A minibinder and its variants against a nuclear transport factor 2 family protein

The surface covered by this binder combined a largely hydrophobic helix, a sheet rich in charged and aromatic side chains, and a lysine-bearing loop. It belongs to a nuclear transport factor 2 family protein from Pseudomonadota. The 72-residue binder began with its second helix against the target helix, its third between that helix and the sheet, and a loop and fourth helix across the strands. All structures and binding outcomes here were predicted by computer, not measured.

Target sequence: MKKVILAVAVLMSSISHASENAKSFFDEYTKLGSNFDVKVASLYANDAKIHSYRVYPHGTERQMEITGEQWKVLVQRVMPLAKMKNDKSTFKNIAIKPEGNGYKIKAHRFSEKKCYTDKGYYMLLKRTEKGQLEIVEEYMETQPQSDC

Starting binder sequence: MTEYEKKVKKIVKESKTELEVIDRMIELAKEEDFGKPAAWDIFHEVVEALYTFTGNEASEVTSEQRKEFRDN

In silico complex, binder last:
């Protein structure tokens, strides 16, 4: 009986561990971001697709895309200024779905600096050859005006 | 065109490297509050400048294209 209980606990732990890996990844991402830690850049693939969707006060909507390599340099150089200005986001309504050999994470991103909610946020994770999760796509909806 | 928009266009036109665009946008943000529109997303202001510098133009998108990003 103890060996059967242990085997079930190991199986449930393995299932929970797989789901927890994506949750742990996103927890680390949000922790690094909220601490303005440049190490968040290391979570991105160089060939990631970084989408910036922007809605202007006069109604114009524009979509832009840069590579993960460009984003990583940008993050590393901008982060000290972002810290000085407290330019950070928090996330709720987090939903994690398996997709391929990785995960898609959807959330509502709240801009602490501008008090708006980006309801279109998503992050796509895939595994490297070493089996580590990395960001291969990220999508953010932003606006230039503050709703604070 | 606002003074902020003029300064960004000058940075994009004069810069010779992506890193120069990034660094000059950071210096612009330090000088002031981006012309007092309530606070900017600094990261995404730099993304827009960098996107333009690499020869791209931001295009208007439809609500259906936006849904495609959000739903995929």
């Amino acid at each position: 009986m103890k060996k059967v209980i242990l085997a079930v606990a190991v199986l449930m732990s393995s299932i929970s561990h797989a789901s927890e890996n994506a949750k742990s990844f996103f927890d680390e991402y949000t922790k690094l971001g909220s601490n303005f830690d440049v190490k968040v850049a290391s979570l991105y693939a160089n060939d990631a697709k970084i989408h910036s969707y922007r809605v202007y006060p006069h109604g114009t909507e524009r979509q832009m895309e840069i590579t993960g390599e460009q984003w990583k340099v940008l993050v590393q150089r901008v982060m000290p200024l972002a810290k000085m200005k407290n330019d950070k986001s928090t996330f709720k309504n987090i939903a994690i779905k398996p997709e391929g050999n990785g995960y898609k994470i959807k959330a509502h991103r709240f801009s602490e600096k501008k008090c708006y909610t980006d309801k279109g946020y998503y992050m796509l994770l895939k595994r490297t050859e070493k089996g580590q999760l990395e960001i291969v796509e990220e999508y953010m909806e932003t606006q230039p005006q503050s709703d604070c | 065109m606002t003074e902020y928009e003029k300064k960004v266009k000058k940075i994009v036109k004069e810069s010779k490297t992506e890193l120069e665009v990034i660094d000059r946008m950071i210096e612009l943000a330090k000088e002031e509050d981006f012309g007092k529109p309530a606070a900017w997303d600094i990261f995404h202001e730099v993304v827009e400048a960098l996107y333009t510098f690499t020869g791209n133009e931001a295009s208007e998108v439809t609500s259906e294209q936006r849904k495609e990003f959000r739903d995929n």

Each mutant was made from, and compared with, the working design, meaning the best sequence up to that point.

The first mutant, A29V in helix 2, ranked lower than the start. Alanine had only grazed target L81 and K85, and valine made no lasting contact. Its extra bulk apparently added nothing, and valine generally suits helices less well.

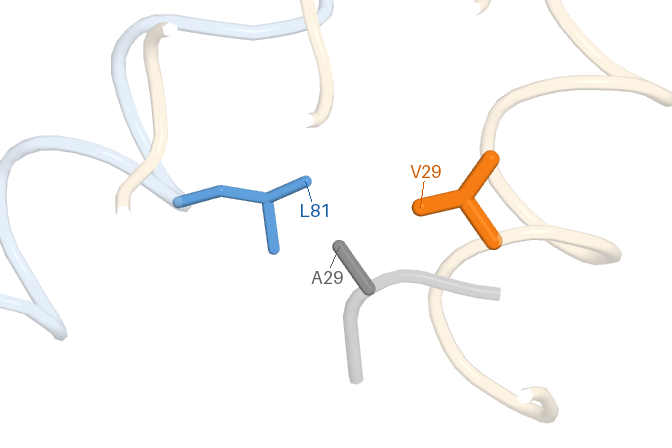
A29V beside target L81, with the old side chain gray, the new one orange and the target blue. In every panel, a dashed line is a polar contact in that particular model; some don't hold up in repeat predictions, and the text doesn't count them.

V47I, in helix 3, was predicted to be neutral. Isoleucine kept valine's contacts with target I66 and W71 and also reached S52 and L74, but losses at binder I42 and H44 may have offset that gain. Valine stayed.

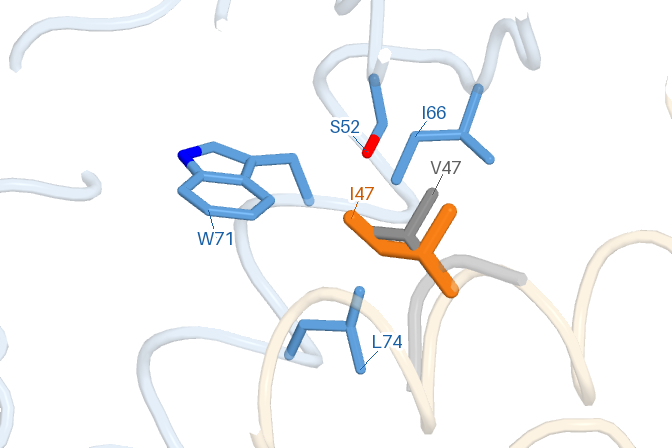
V47I among target S52, I66, W71 and L74.

W40E, near the start of helix 3, came out far ahead in the prediction and entered the working design. Tryptophan had merely brushed target D87, K113, K114 and P144, whereas glutamate settled against both lysines. An acid probably suited this positive patch better than a bulky ring.

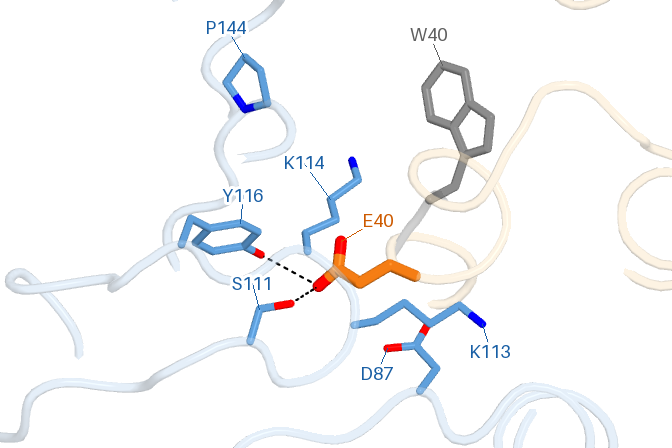
W40E with target D87, K113, K114 and P144.

F43Y underperformed in silico. This helix 3 phenylalanine lay against target W71, L74, V75, V78, M79 and A82, and tyrosine lost the last two. Its hydroxyl was probably awkward to accommodate in such oily surroundings.

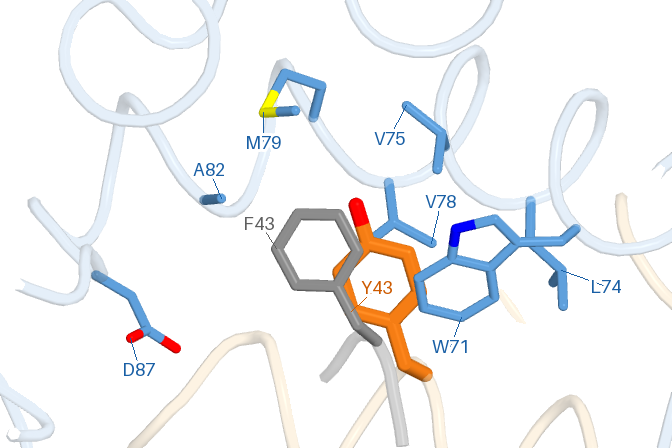
F43Y facing target W71, L74, V75, V78, M79 and A82.

K30M, in helix 2, was predicted to be deleterious. Both side chains rested on target L81, so the local contact did not explain the drop.

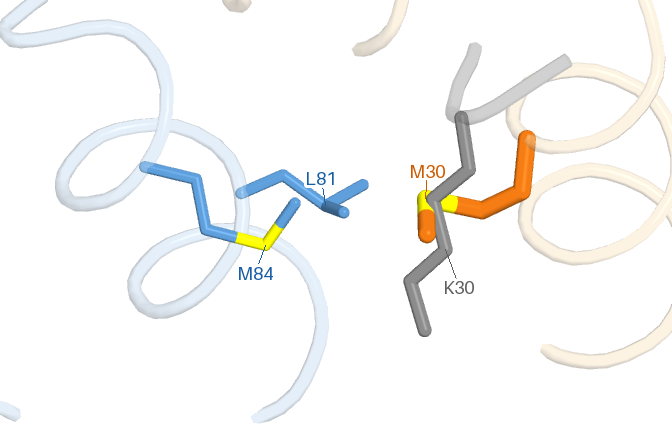
K30M near target L81 and M84.

The double mutant Y51R and R66Y ranked lower, and the binder shifted on the target. In helix 3, arginine gave up tyrosine's contacts with target M64 and E65 and approached the similarly charged R62. In helix 4, the new tyrosine touched target Q63 and Y139, but salt bridges to E61 and E141 disappeared. Either change could have been responsible.

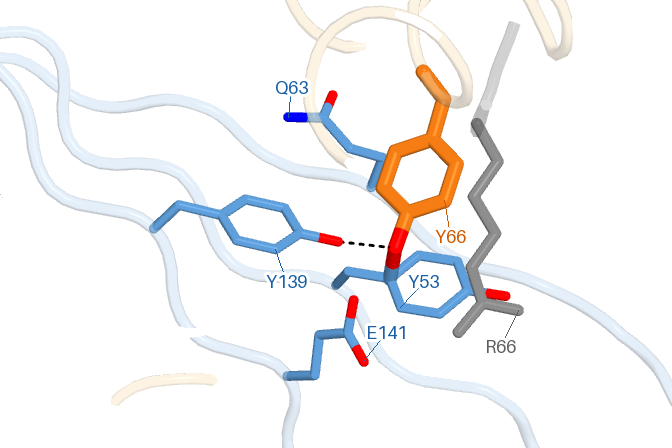
R66Y with target Y53, Q63, Y139 and E141, the old binder overlaid on the new pose.

I26V, in helix 2, left the ranking about level and was not adopted. Isoleucine had leaned on target R77 and V78, which the shorter valine scarcely reached, suggesting that this packing contributed little.

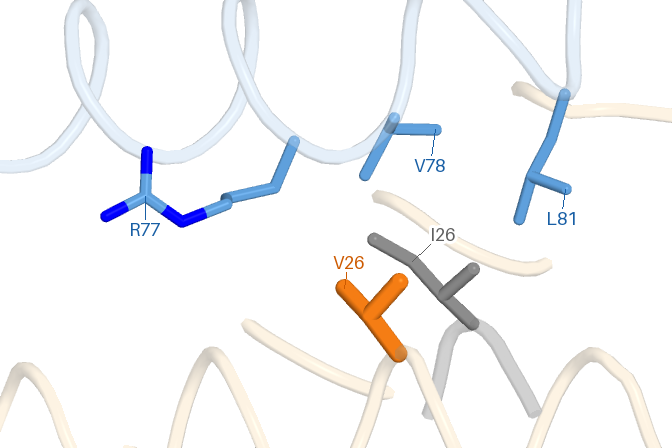
I26V opposite target R77, V78 and L81.

The helix 3 mutant E48D was expected to be a weaker binder. Aspartate preserved the contacts with target R54, Y56 and M64 and added a salt bridge to R62. However, binder V61 lost its backbone hydrogen bond to target E61, so accommodating the shorter acid may have disturbed the binder's loop.

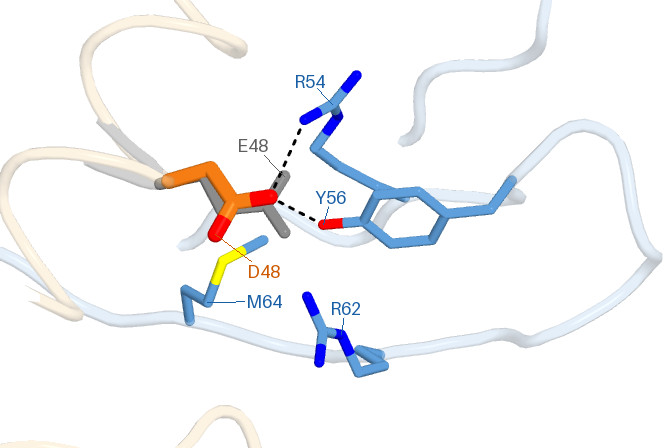
E48D with target R54, Y56, R62 and M64.

Together, F43L and A58G made little difference to the prediction and were left behind. Leucine held on to target W71, L74 and V78 but lost V75, M79 and A82. In the loop, glycine exchanged packing against target R62 and M64 for a backbone hydrogen bond to R62. Both changes may have been mild, or they may have cancelled out.

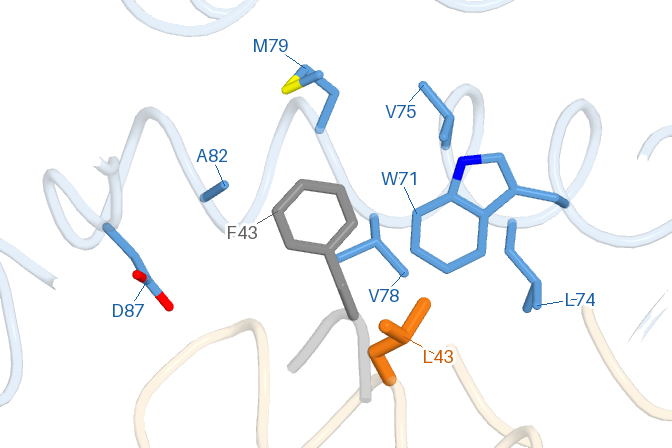
F43L facing target W71, L74, V75, V78, M79 and A82.

D23G with R70L came out behind in the prediction. Glycine in helix 2 removed a salt bridge to target R77. Leucine in helix 4 removed another to target E141, along with packing against Y139, and touched only G120. Lost charge pairing was a plausible cause, though neither change was tested alone.

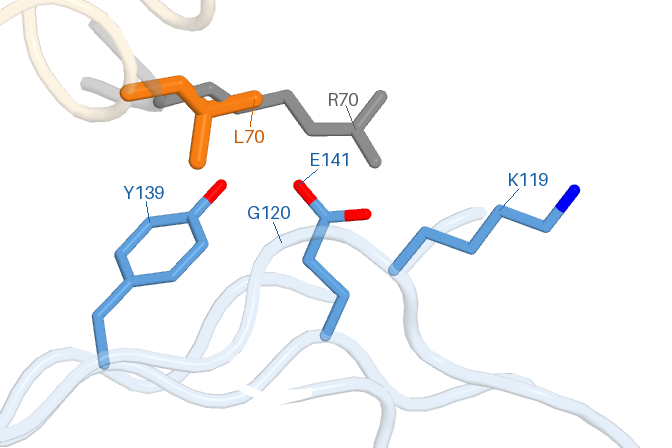
R70L near target K119, G120, Y139 and E141.

I26V paired with S59K outperformed the working design in silico, and both were carried forward. Valine kept contact with target R77 but not V78. In the loop, where serine had been only loosely engaged in the working design, lysine made a backbone-to-backbone hydrogen bond with target Q63. Since I26V alone had been neutral, the gain probably came from S59K or the combination, perhaps through a better seated loop.

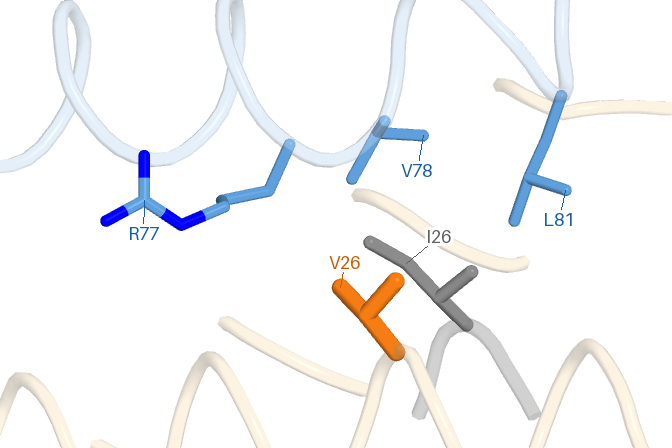
I26V alongside target R77, V78 and L81.

H44W with S63T ranked lower. The helix 3 histidine had touched target R54 and hydrogen bonded to Y56. Tryptophan spread across the sheet but lost that bond, while binder I42 and F43 both parted from target V78. Threonine, in helix 4, added hydrogen bonds to target G59 and E61.

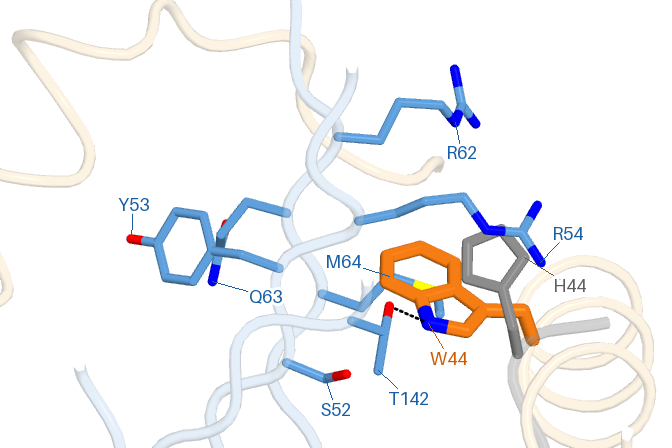
H44W against target S52, Y53, R54, R62, Q63, M64 and T142.

H44W alone was predicted to be deleterious, making it the likely cause of the previous drop. Again the bond to target Y56 vanished, and binder I42 and F43 lost contact with target V78 and V75, respectively. The larger ring seemed to gain the sheet at the expense of the target helix.

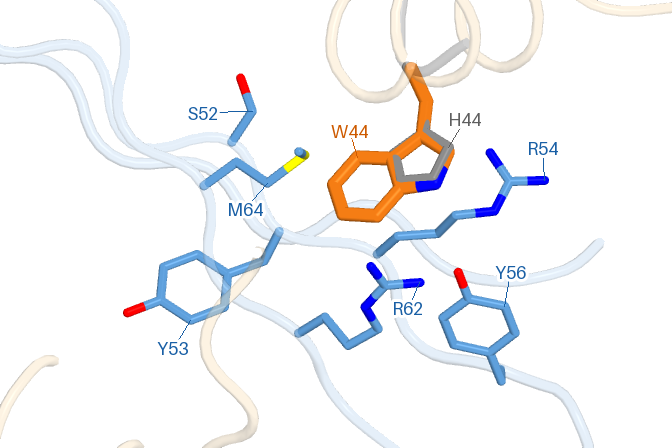
H44W with target S52, Y53, R54, Y56, R62 and M64.

S63T alone ranked about the same as the working design and was not kept. Threonine hydrogen bonded to target E61, which serine had hardly reached. Such bonds compete with water, which may explain the lack of benefit.

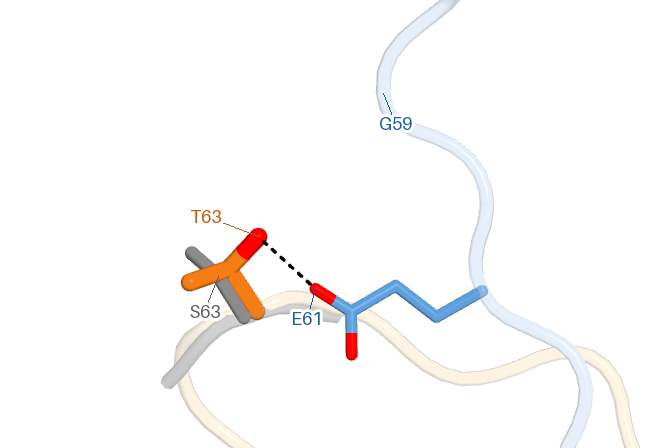
S63T beside target G59 and E61.

Y51I, late in helix 3, underperformed in silico. Tyrosine had lain against target M64 and E65 and hydrogen bonded to the E65 backbone. Isoleucine touched target M64 and I66, but offered neither a broad ring nor a polar tip, and either loss could have mattered.

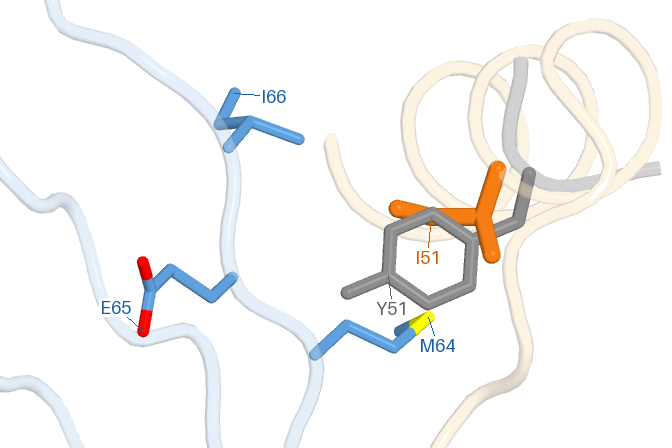
Y51I next to target M64, E65 and I66.

With I42Y, also in helix 3, the design was expected to be a weaker binder. Tyrosine retained target V78 and L81, added A82 and K85, and hydrogen bonded to D87. Yet binder E40 lost a salt bridge to target R109, and binder K30 left target L81. Making room for the ring may have cost more than it returned.

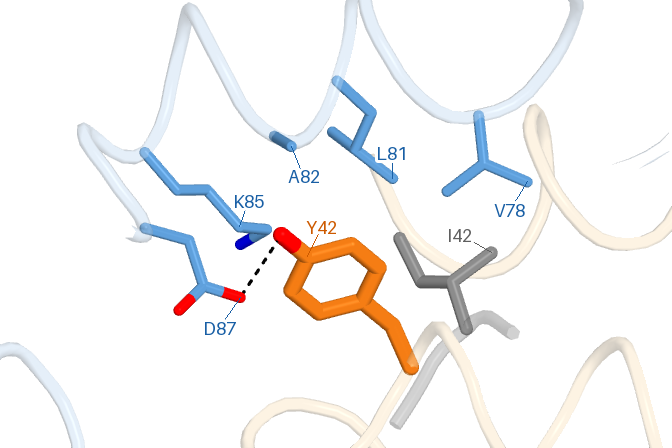
I42Y among target V78, L81, A82, K85 and D87.

G35D and A38S, in the loop before helix 3, jointly came out behind in the prediction. Aspartate only skimmed target K85, where glycine had made no stable contact, and serine loosened alanine's hold on target K113. Reduced packing or the loss of glycine's flexibility might have been to blame.

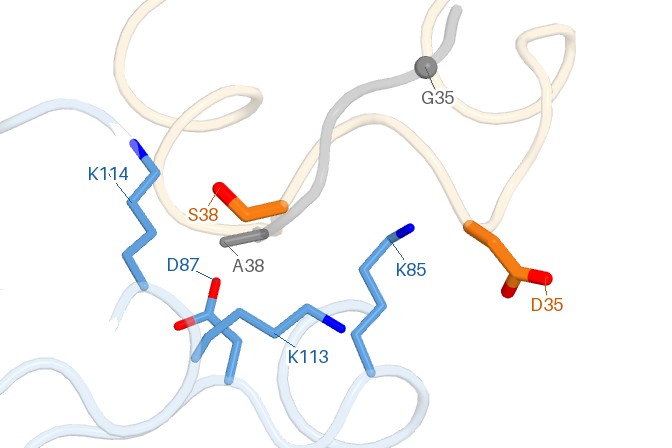
G35D and A38S near target K85, D87, K113 and K114.

A39G and Y51Q, at opposite ends of helix 3, ranked far lower. Glycine traded alanine's contacts with target A82 and D87 for a backbone hydrogen bond to R54, and binder E40 lost its salt bridge to target R109. Glutamine kept tyrosine's bond to the target E65 backbone but lacked its ring. A less stable helix start and poorer packing could both have contributed.

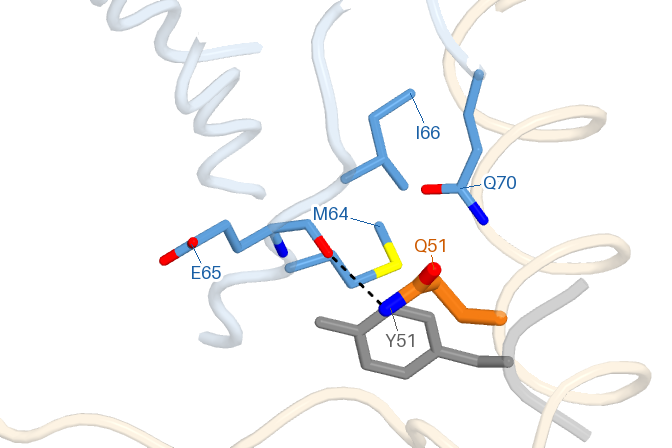
Y51Q with target M64, E65, I66 and Q70.

I22F with H44N was predicted to be deleterious. In helix 2, phenylalanine kept target V73 and L74 but exchanged R77 for Q70. Asparagine hydrogen bonded to target S52 and T142 instead of Y56, while target R54 switched its salt bridge from binder D41 to binder E45 and E48. These exchanges singled out neither change.

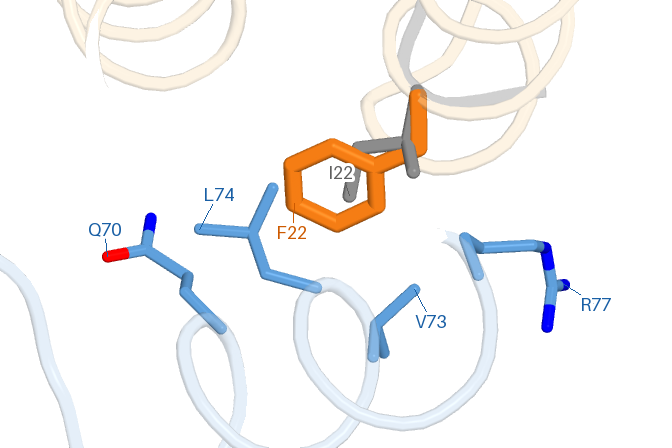
I22F beside target Q70, V73, L74 and R77.

The best design overall carried I26V, W40E and S59K. It ranked far higher than the start, and its interface was predicted with confidence.

Final binder sequence: MTEYEKKVKKIVKESKTELEVIDRMVELAKEEDFGKPAAEDIFHEVVEALYTFTGNEAKEVTSEQRKEFRDN

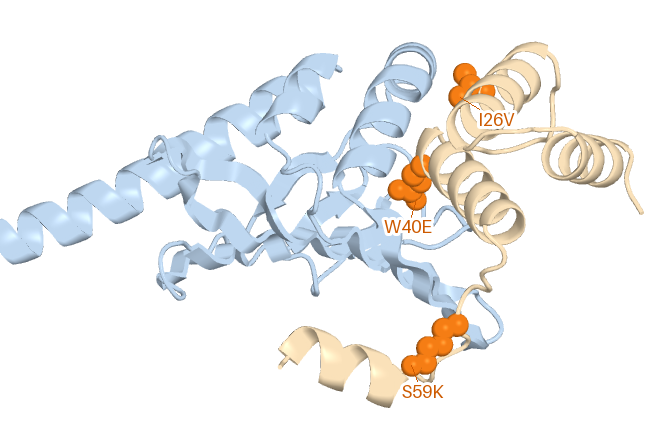
The final complex, with the target pale blue, the binder pale orange and side chains that differ from the start as orange spheres.

For this target, the predictions most clearly favor glutamate over tryptophan at binder position 40, where it ultimately formed salt bridges with target R109 and K114. They also favor a hydrophobic face built from binder I42, F43 and V47, with some latitude for isoleucine at 47 and valine at 26. Along the sheet, the preferred binder residues are histidine at 44, the longer acid at 48 and tyrosine at 51, followed by a loop whose K59 and V61 pair with the target backbone.

Binder D23, R66 and R70, which supplied salt bridges, and the small A39 look worth keeping, although that evidence comes from double mutants. The predictions disfavor tyrosine at binder positions 42 and 43 and tryptophan at 44, and they suggest judging any added contact by what its neighbors lose.